The target is the cell envelope integrity TolA C-terminal domain-containing protein from Serratia.

Target sequence: MAATQLSYPERVHNAVSRELRSPEHARGQRCTISIRLRPDGKLASSKIVRGDAPLCAAASAAVQHAQFPPMANATEYALFNAVVLDFVP

Starting nanobody (VHH), numbered sequentially along the chain: EVQLVESGGGLVQAGGFLRLSCELRGSIDDNYVVAWFRQAPGKEREFVAGMYRDTPIGEFVKGRFTISRDNAKSTVYLQMSSLKPEDTAIYFCARFRKGRISISGRGEVYWGRGTQVTVSS

Here is the predicted structure of the unmutated complex.
Amino acid sequence: MAATQLSYPERVHNAVSRELRSPEHARGQRCTISIRLRPDGKLASSKIVRGDAPLCAAASAAVQHAQFPPMANATEYALFNAVVLDFVP
Amino acid sequence: EVQLVESGGGLVQAGGFLRLSCELRGSIDDNYVVAWFRQAPGKEREFVAGMYRDTPIGEFVKGRFTISRDNAKSTVYLQMSSLKPEDTAIYFCARFRKGRISISGRGEVYWGRGTQVTVSS
């Protein structure tokens, strides 16, 4: 049995999810956040694109606290340096 | 339900070539990247090449690999040439949205089961 490793988008998903503390009654709320990542995984910028204020506050905090993995090569950077995150509790 | 089925792996001598196939079954649209990843023993899974609609994405292992698509067969191909022992890995096909990640649910990455490529010296 070979060990299964997560892809970069799965690791990003997990890094943010680990930090997310959804507000009470967040079901039905949405938030969209655009982020930019450096090749070393550090957050270069983030911006709330749209969404419900309570969820977006929590989502922004999660993004700021997340520890994103470094990118393995230039191609991975080209694919994942700019990502739109959809929060749909 | 989307399913990805890889084929075409095998044992080949260094300098040889292989063509890997990734057949997409189920509902298919143009809004996804179909990509090849590989994982050598003890290493992290790494991106190899991708296809968004009819456009290849990324750099292909120093020009030795090319990616193409046959829409009639719902299949994406990875043509590998000048193979080296360091290319030995399990090659996985994946499908994911271009530039988007869903946080509150499971990610939208669909993986195939993988196909083994072994390059002997």
């Amino acid at each position: 049995m070979a060990a299964t490793q997560l892809s970069y988008p799965e690791r990003v998903h997990n890094a943010v999810s680990r930090e997310l503390r959804s507000p009470e009654h967040a079901r039905g709320q949405r938030c969209t956040i655009s982020i930019r990542l450096r090749p070393d995984g550090k957050l270069a910028s983030s911006k709330i694109v749209r969404g419900d204020a309570p969820l977006c506050a929590a989502a922004s905090a999660a993004v700021q606290h997340a520890q994103f993995p470094p990118m393995a090569n230039a191609t991975e950077y080209a694919l994942f340096n700019a990502v739109v995150l959809d929060f749909v509790p | 339900e989307v399913q990805l089925v890889e084929s075409g792996g095998g044992l080949v001598q260094a300098g040889g070539f292989l063509r890997l196939s990734c057949e997409l079954r189920g509902s298919i649209d143009d809004n996804y990247v179909v990509a090849w990843f590989r994982q050598a023993p003890g290493k992290e899974r790494e991106f190899v090449a991708g296809m968004y609609r009819d456009t290849p994405i990324g750099e292909f292992v120093k020009g030795r690999f090319t990616i193409s698509r046959d829409n009639a067969k719902s299949t994406v191909y990875l043509q590998m040439s000048s193979l080296k022992p360091e290319d030995t890995a399990i090659y996985f096909c994946a499908r994911f949205r271009k530039g988007r990640i869903s946080i509150s649910g499971r990610g939208e990455v669909y993986w195939g089961r993988g196909t083994q490529v072994t390059v002997s010296s």

All structures and binding outcomes described here are computational predictions, and none has been measured.

## Design 1: Gly58→Leu

Gly58, in the binder's CDR2, only grazes target Thr75. If you make Gly58→Leu, predicted binding stays about level with the starting nanobody, which remains the reference (the best design so far). Leu58 forms a backbone hydrogen bond to Thr75, and binder Glu59 gains packing and a hydrogen bond there too, but these contacts seem to add little.

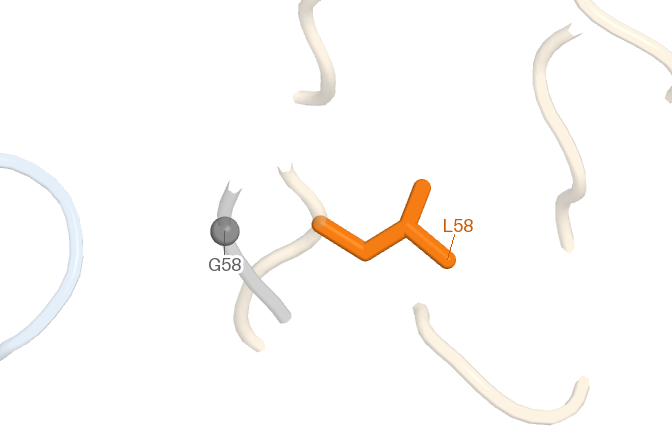
Gly58→Leu, with the old binder overlaid on the new pose, the old side chain gray and the new one orange; target residues are blue in close-ups, but none is near enough to appear here. Here and below, any dashes link polar atoms that lie close in one sampled model; some don't hold up in repeat predictions, and the text doesn't count them.

## Design 2: Arg106→Lys

Arg106, in CDR3, brushes target His13. Predicted binding strength for the Arg106→Lys variant seems level with the reference, so the substitution is not kept. Lysine preserves both the positive charge and the faint contact.

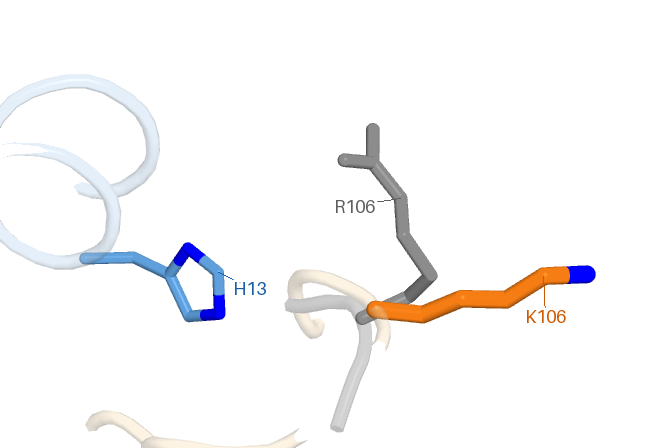
Arg106→Lys beside target His13.

## Design 3: Glu59→Asn

Glu59, in CDR2, makes a backbone hydrogen bond to target Thr75. Following Glu59→Asn, modelled affinity is roughly maintained, and the reference stands. Asn59 has no lasting contact with the target, which suggests that the hydrogen bond contributes little.

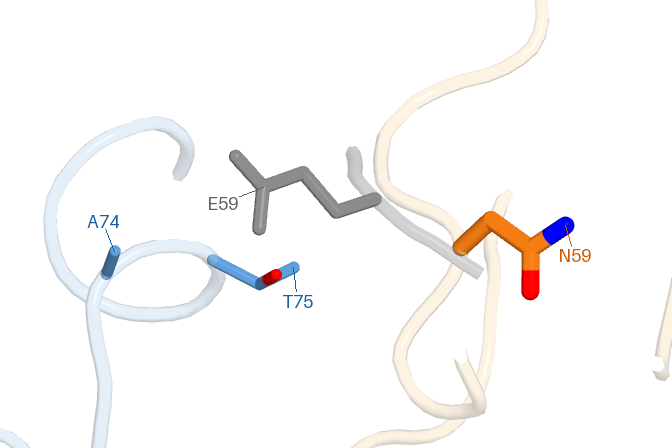
Glu59→Asn with target Ala74 and Thr75.

## Design 4: Arg100→Leu

Arg100, in CDR3, lies against target Val84 and forms a salt bridge with Asp86, although the target's like-charged Arg50 is close by. Following Arg100→Leu, the complex shows impaired predicted binding, and arginine stays. The variant cannot be placed reliably on the target, so its contacts are unknown. Leucine cannot form the salt bridge, which is a plausible cause.

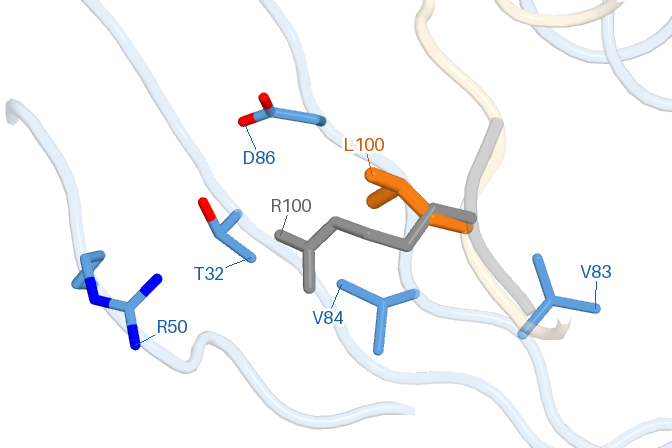
Arg100→Leu with target Thr32, Arg50, Val83, Val84 and Asp86.

## Design 5: Gly58→Met

Gly58 of CDR2 has no side chain and only marginal contact with target Thr75. If you make Gly58→Met, computed binding stays put, and so does the reference. Methionine rests against target Thr75 and Ala78, but covering more of this patch brings no apparent benefit.

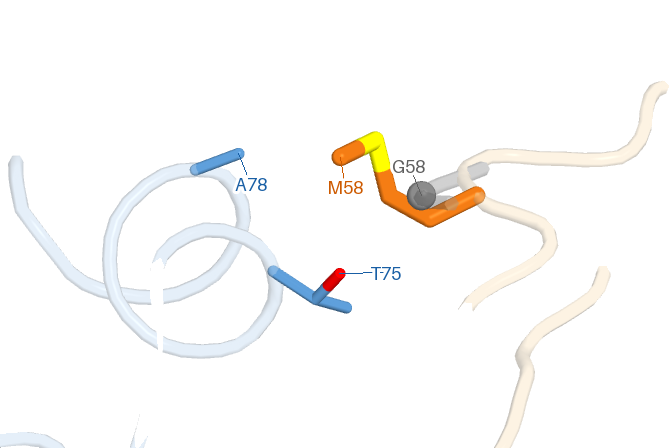
Gly58→Met with target Thr75 and Ala78.

## Design 6: Gly107→Ser

Gly107, in CDR3, makes no consistent contact with the target. Predicted binding strength for the Gly107→Ser variant is higher than for the reference, and this design becomes the new reference.

Ser107 lightly touches Glu10 and His13 on a target helix. Such faint contacts hardly explain the gain alone. Serine allows fewer backbone conformations than glycine, so it may help hold the loop in its bound shape.

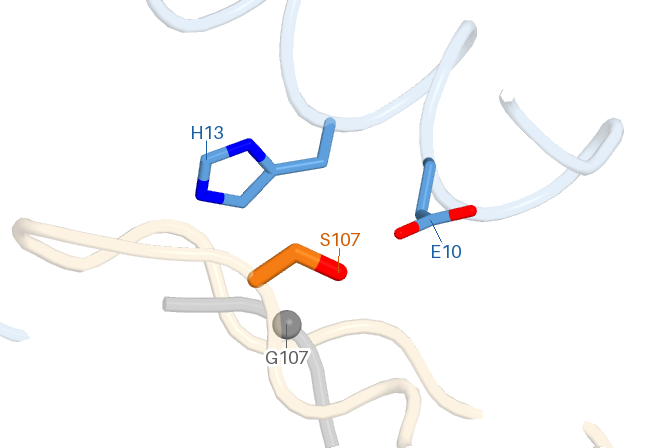
Gly107→Ser with target Glu10 and His13.

## Design 7: Arg100→Ile

In the Ser107 reference, binder Arg100 still pairs with target Asp86 and leans on Val84. Following Arg100→Ile, modelled affinity decreases, and the substitution is dropped. Isoleucine only skims those two residues, while binder Ile101 gains contact with target Leu85. That extra packing apparently fails to make up for the lost charge pair and the looser fit on Val84.

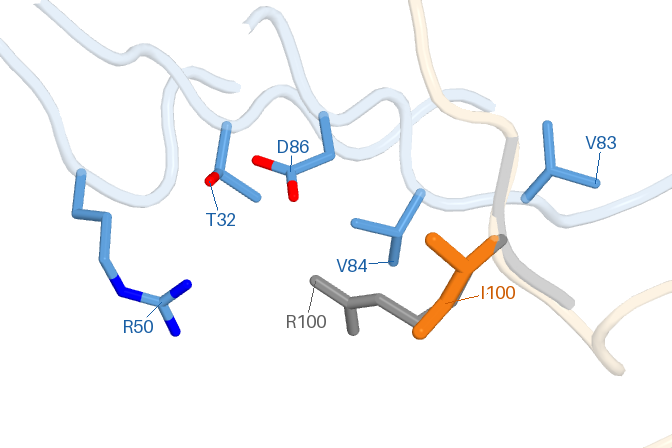
Arg100→Ile with target Thr32, Arg50, Val83, Val84 and Asp86.

## Design 8: Lys98→Pro

Lys98, in CDR3, has no persistent partner on the target. Following Lys98→Pro, predicted binding is severely impaired, and the reference is unchanged.

The bound arrangement is too uncertain to give contacts. Lys98 immediately precedes the stretch of CDR3 that hydrogen-bonds to a target strand. Proline restricts the backbone and lacks an amide hydrogen, so it may bend that stretch out of position.

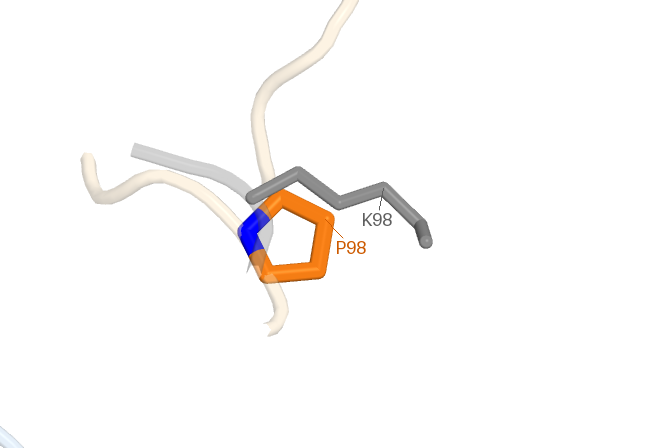
Lys98→Pro, with no target residue near enough to be drawn.

## Design 9: Arg106→Lys

With Ser107 next to it, binder Arg106 still makes only glancing contact with target His13. If you make Arg106→Lys in this background, expected binding again stays put, and arginine is retained. Lysine meets His13 just as lightly, so arginine's guanidinium group seems dispensable here.

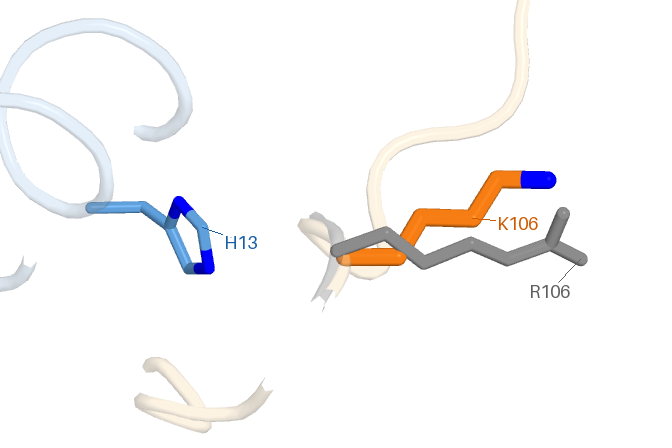
Arg106→Lys next to target His13.

## Design 10: Ser102→Trp

Ser102, in CDR3, is just within reach of target His13 and Asp86. Computed binding strength for the Ser102→Trp variant seems level with the reference, which stays as it is. Tryptophan settles against target Val88, and binder Ile101 picks up target Leu85. The position evidently has room for a large ring but gains little from one.

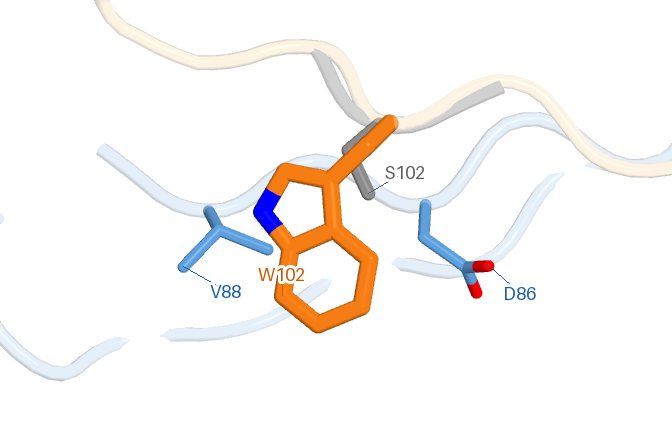
Ser102→Trp with target Asp86 and Val88.

## Design 11: Phe96→His

Phe96, in CDR3, sits against target Pro9 and Phe80. Following Phe96→His, predicted affinity falls below that of the reference, and phenylalanine stays.

Histidine touches the same two residues, but contacts change elsewhere. Binder Val33 takes over from Phe47 on target Leu79, and binder Ser104 loses a backbone hydrogen bond to target His13. A smaller, more polar ring is probably a poorer match for this nonpolar patch.

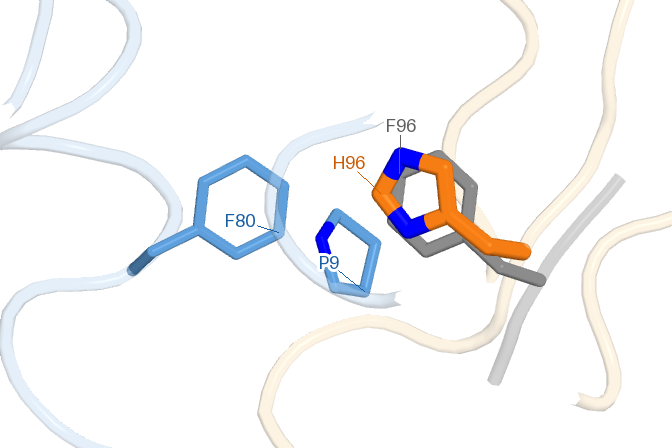
Phe96→His with target Pro9 and Phe80.

## Design 12: Gly99→Glu

Gly99, in CDR3, shares a main-chain hydrogen bond with target Val84. Following Gly99→Glu, the modelled complex shows impaired binding, so glycine is kept. The hydrogen bond survives and binder Ile101 gains contact with target Leu85, so the contacts do not explain the loss. The backbone here may need glycine's freedom, or the added negative charge may be unfavorable.

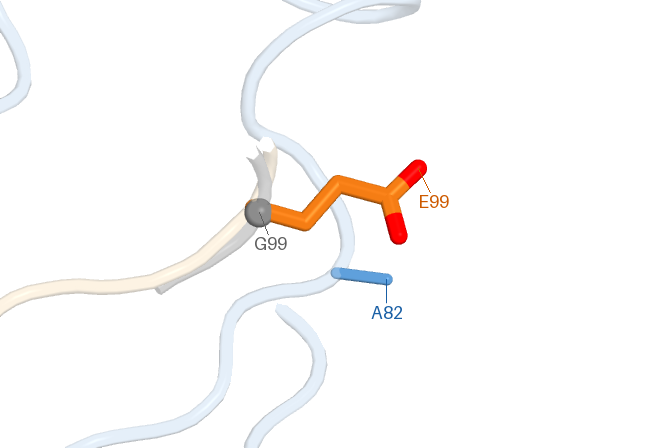
Gly99→Glu beside target Ala82.

## Design 13: Ile103→Tyr

Ile103, in CDR3, fits between the target's helix (His13, Val16) and strand (Leu85, Phe87), and its backbone hydrogen-bonds to those of target Asp86 and Val88. If you make Ile103→Tyr, predicted binding goes down, and the reference holds.

Tyrosine keeps the same packing partners, but the bond to Val88 is lost and the nanobody shifts. Binder Phe37, Phe96 and Trp111 now meet target Leu6. Meanwhile binder Ser104 loses its hydrogen bond to target His13, and binder Val109 and Trp111 lose their packing against target Glu10 and Ser7, respectively. The ring is probably too bulky to fit without displacing the binder.

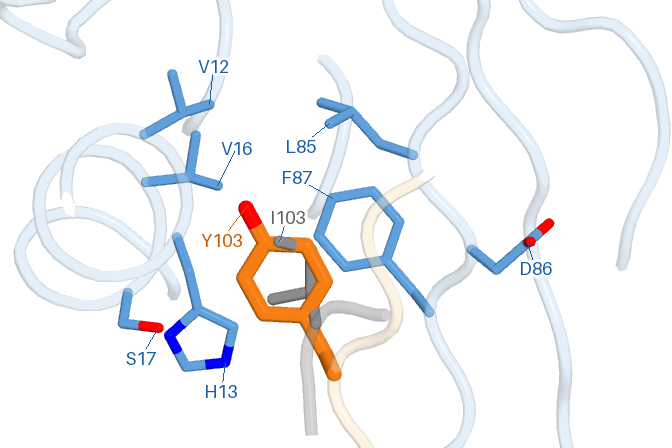
Ile103→Tyr among target residues including His13, Val16, Leu85 and Phe87.

## Design 14: Arg106→Ala

Arg106 of CDR3 has a long, charged side chain but only grazes target His13. Predicted binding strength for the Arg106→Ala variant is about level with the reference, and the substitution is not adopted. Alanine keeps the slight contact, suggesting that neither length nor charge matters much here.

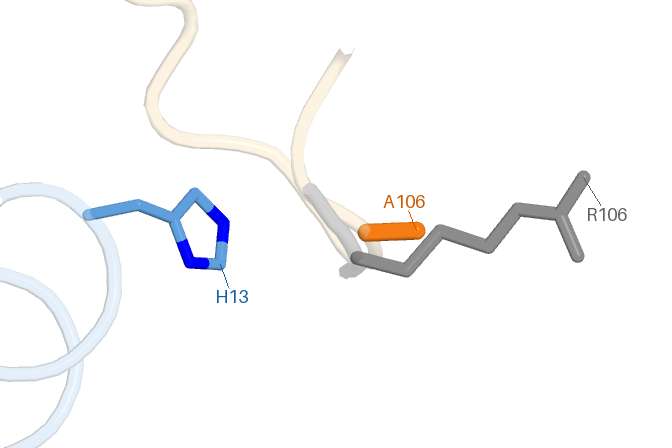
Arg106→Ala beside target His13.

## Design 15: Ile103→Leu

Binder Ile103 nestles among target His13, Val16, Leu85 and Phe87. Following Ile103→Leu, which keeps the size but moves the branch point, computed affinity decreases, and isoleucine stays. No dependable bound structure emerges, so any reason is tentative. Together with the tyrosine result, this suggests that the site needs isoleucine's particular shape, whose β-branching also suits an extended backbone.

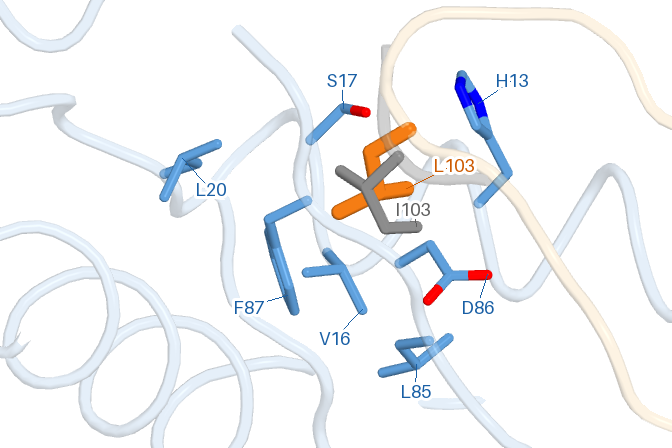
Ile103→Leu among target residues including His13, Val16, Leu20, Leu85 and Phe87.

## Design 16: Glu108→Asn

Glu108, in CDR3, has no stable contact with the target. Following Glu108→Asn, the complex shows greatly improved predicted binding. This design, carrying both Ser107 and Asn108, becomes the reference.

Asn108 itself only brushes target His13, but binder Ile101 gains packing with target Leu85, and binder Ser104 with target Val88. The Leu85 contact also appears in designs that do not improve, so it is unlikely to be the whole explanation. Removing a negative charge may ease repulsion from target Glu10, which the neighboring binder residues touch, or asparagine may let the loop seat better.

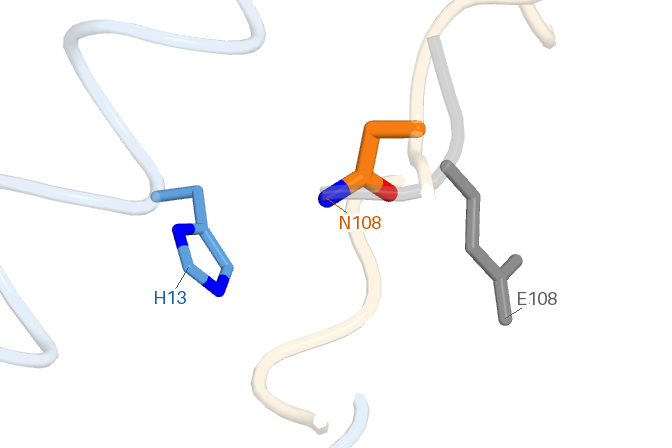
Glu108→Asn beside target His13.

## Design 17: Arg100→Asp

In the new reference, binder Arg100 keeps its salt bridge to target Asp86 and its contact with Val84, close to Arg50. If you reverse the charge with Arg100→Asp, predicted binding goes down sharply, and the substitution is discarded. The variant's position on the target is uncertain. Attraction to Asp86 probably turns into repulsion, and the target's Arg50 does not appear to compensate.

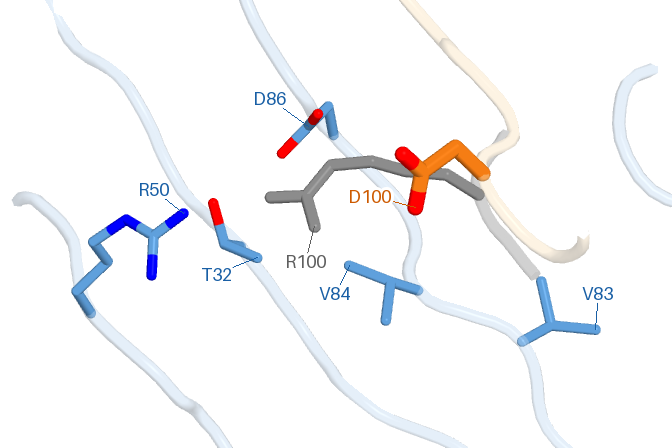
Arg100→Asp with target Thr32, Arg50, Val83, Val84 and Asp86.

## Design 18: Arg100→Trp

Binder Arg100 offers target Val84 a packing surface and target Asp86 an opposite charge. Modelled binding strength for the Arg100→Trp variant is lower than for the reference, so arginine remains. Tryptophan lies against both residues but cannot form a salt bridge. As with the other substitutions here, the missing positive charge is the likely cost.

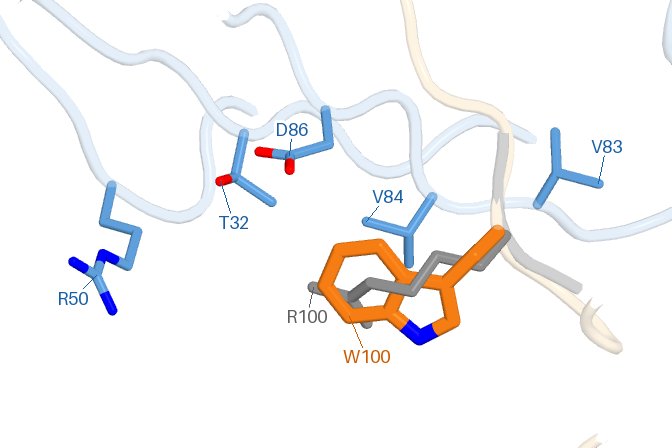
Arg100→Trp with target Thr32, Arg50, Val83, Val84 and Asp86.

## The resulting binder and what the target favors

The best design is Gly107→Ser + Glu108→Asn. Its predicted binding is far better than that of the starting nanobody, and its interface is modelled with moderate confidence.

Final sequence: EVQLVESGGGLVQAGGFLRLSCELRGSIDDNYVVAWFRQAPGKEREFVAGMYRDTPIGEFVKGRFTISRDNAKSTVYLQMSSLKPEDTAIYFCARFRKGRISISGRSNVYWGRGTQVTVSS

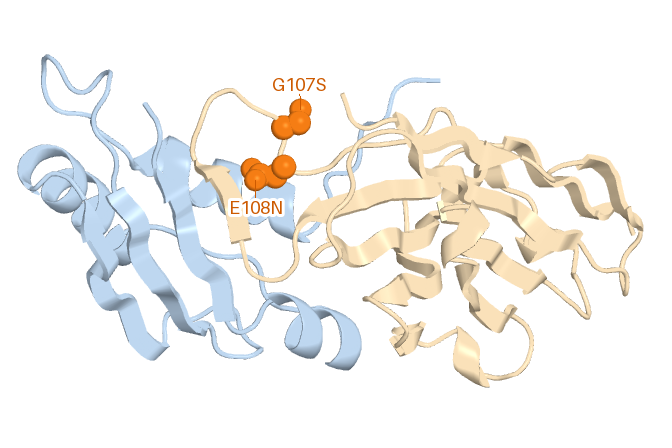
The whole final complex, with the target pale blue, the binder pale orange and the side chains that differ from the start as orange spheres.

The predictions favor a CDR3 that runs along the target's strand, with binder Gly99, Ile101 and Ile103 making main-chain hydrogen bonds to target Val84, Asp86 and Val88. The two isoleucines fill the largely hydrophobic surface between strand and helix, although only Ile103 has been varied. The preferred binder residues are glycine at 99, arginine at 100 to pair with target Asp86, isoleucine at 103, and a nonpolar aromatic ring at 96 against target Phe80. Binder Val109 and framework Trp111 add contacts around target Glu10, but their importance is untested.

Both predicted gains come from the edge of the interface, where small, neutral, polar residues do better than Gly107 and Glu108. Binder positions 58, 59, 102 and 106 accept the substitutions tried without benefit, even when contacts are added. The predictions disfavor histidine at 96, glutamate at 99, reshaping Ile103 and removing the charge of Arg100. Above all, they argue against proline at 98 and aspartate at 100.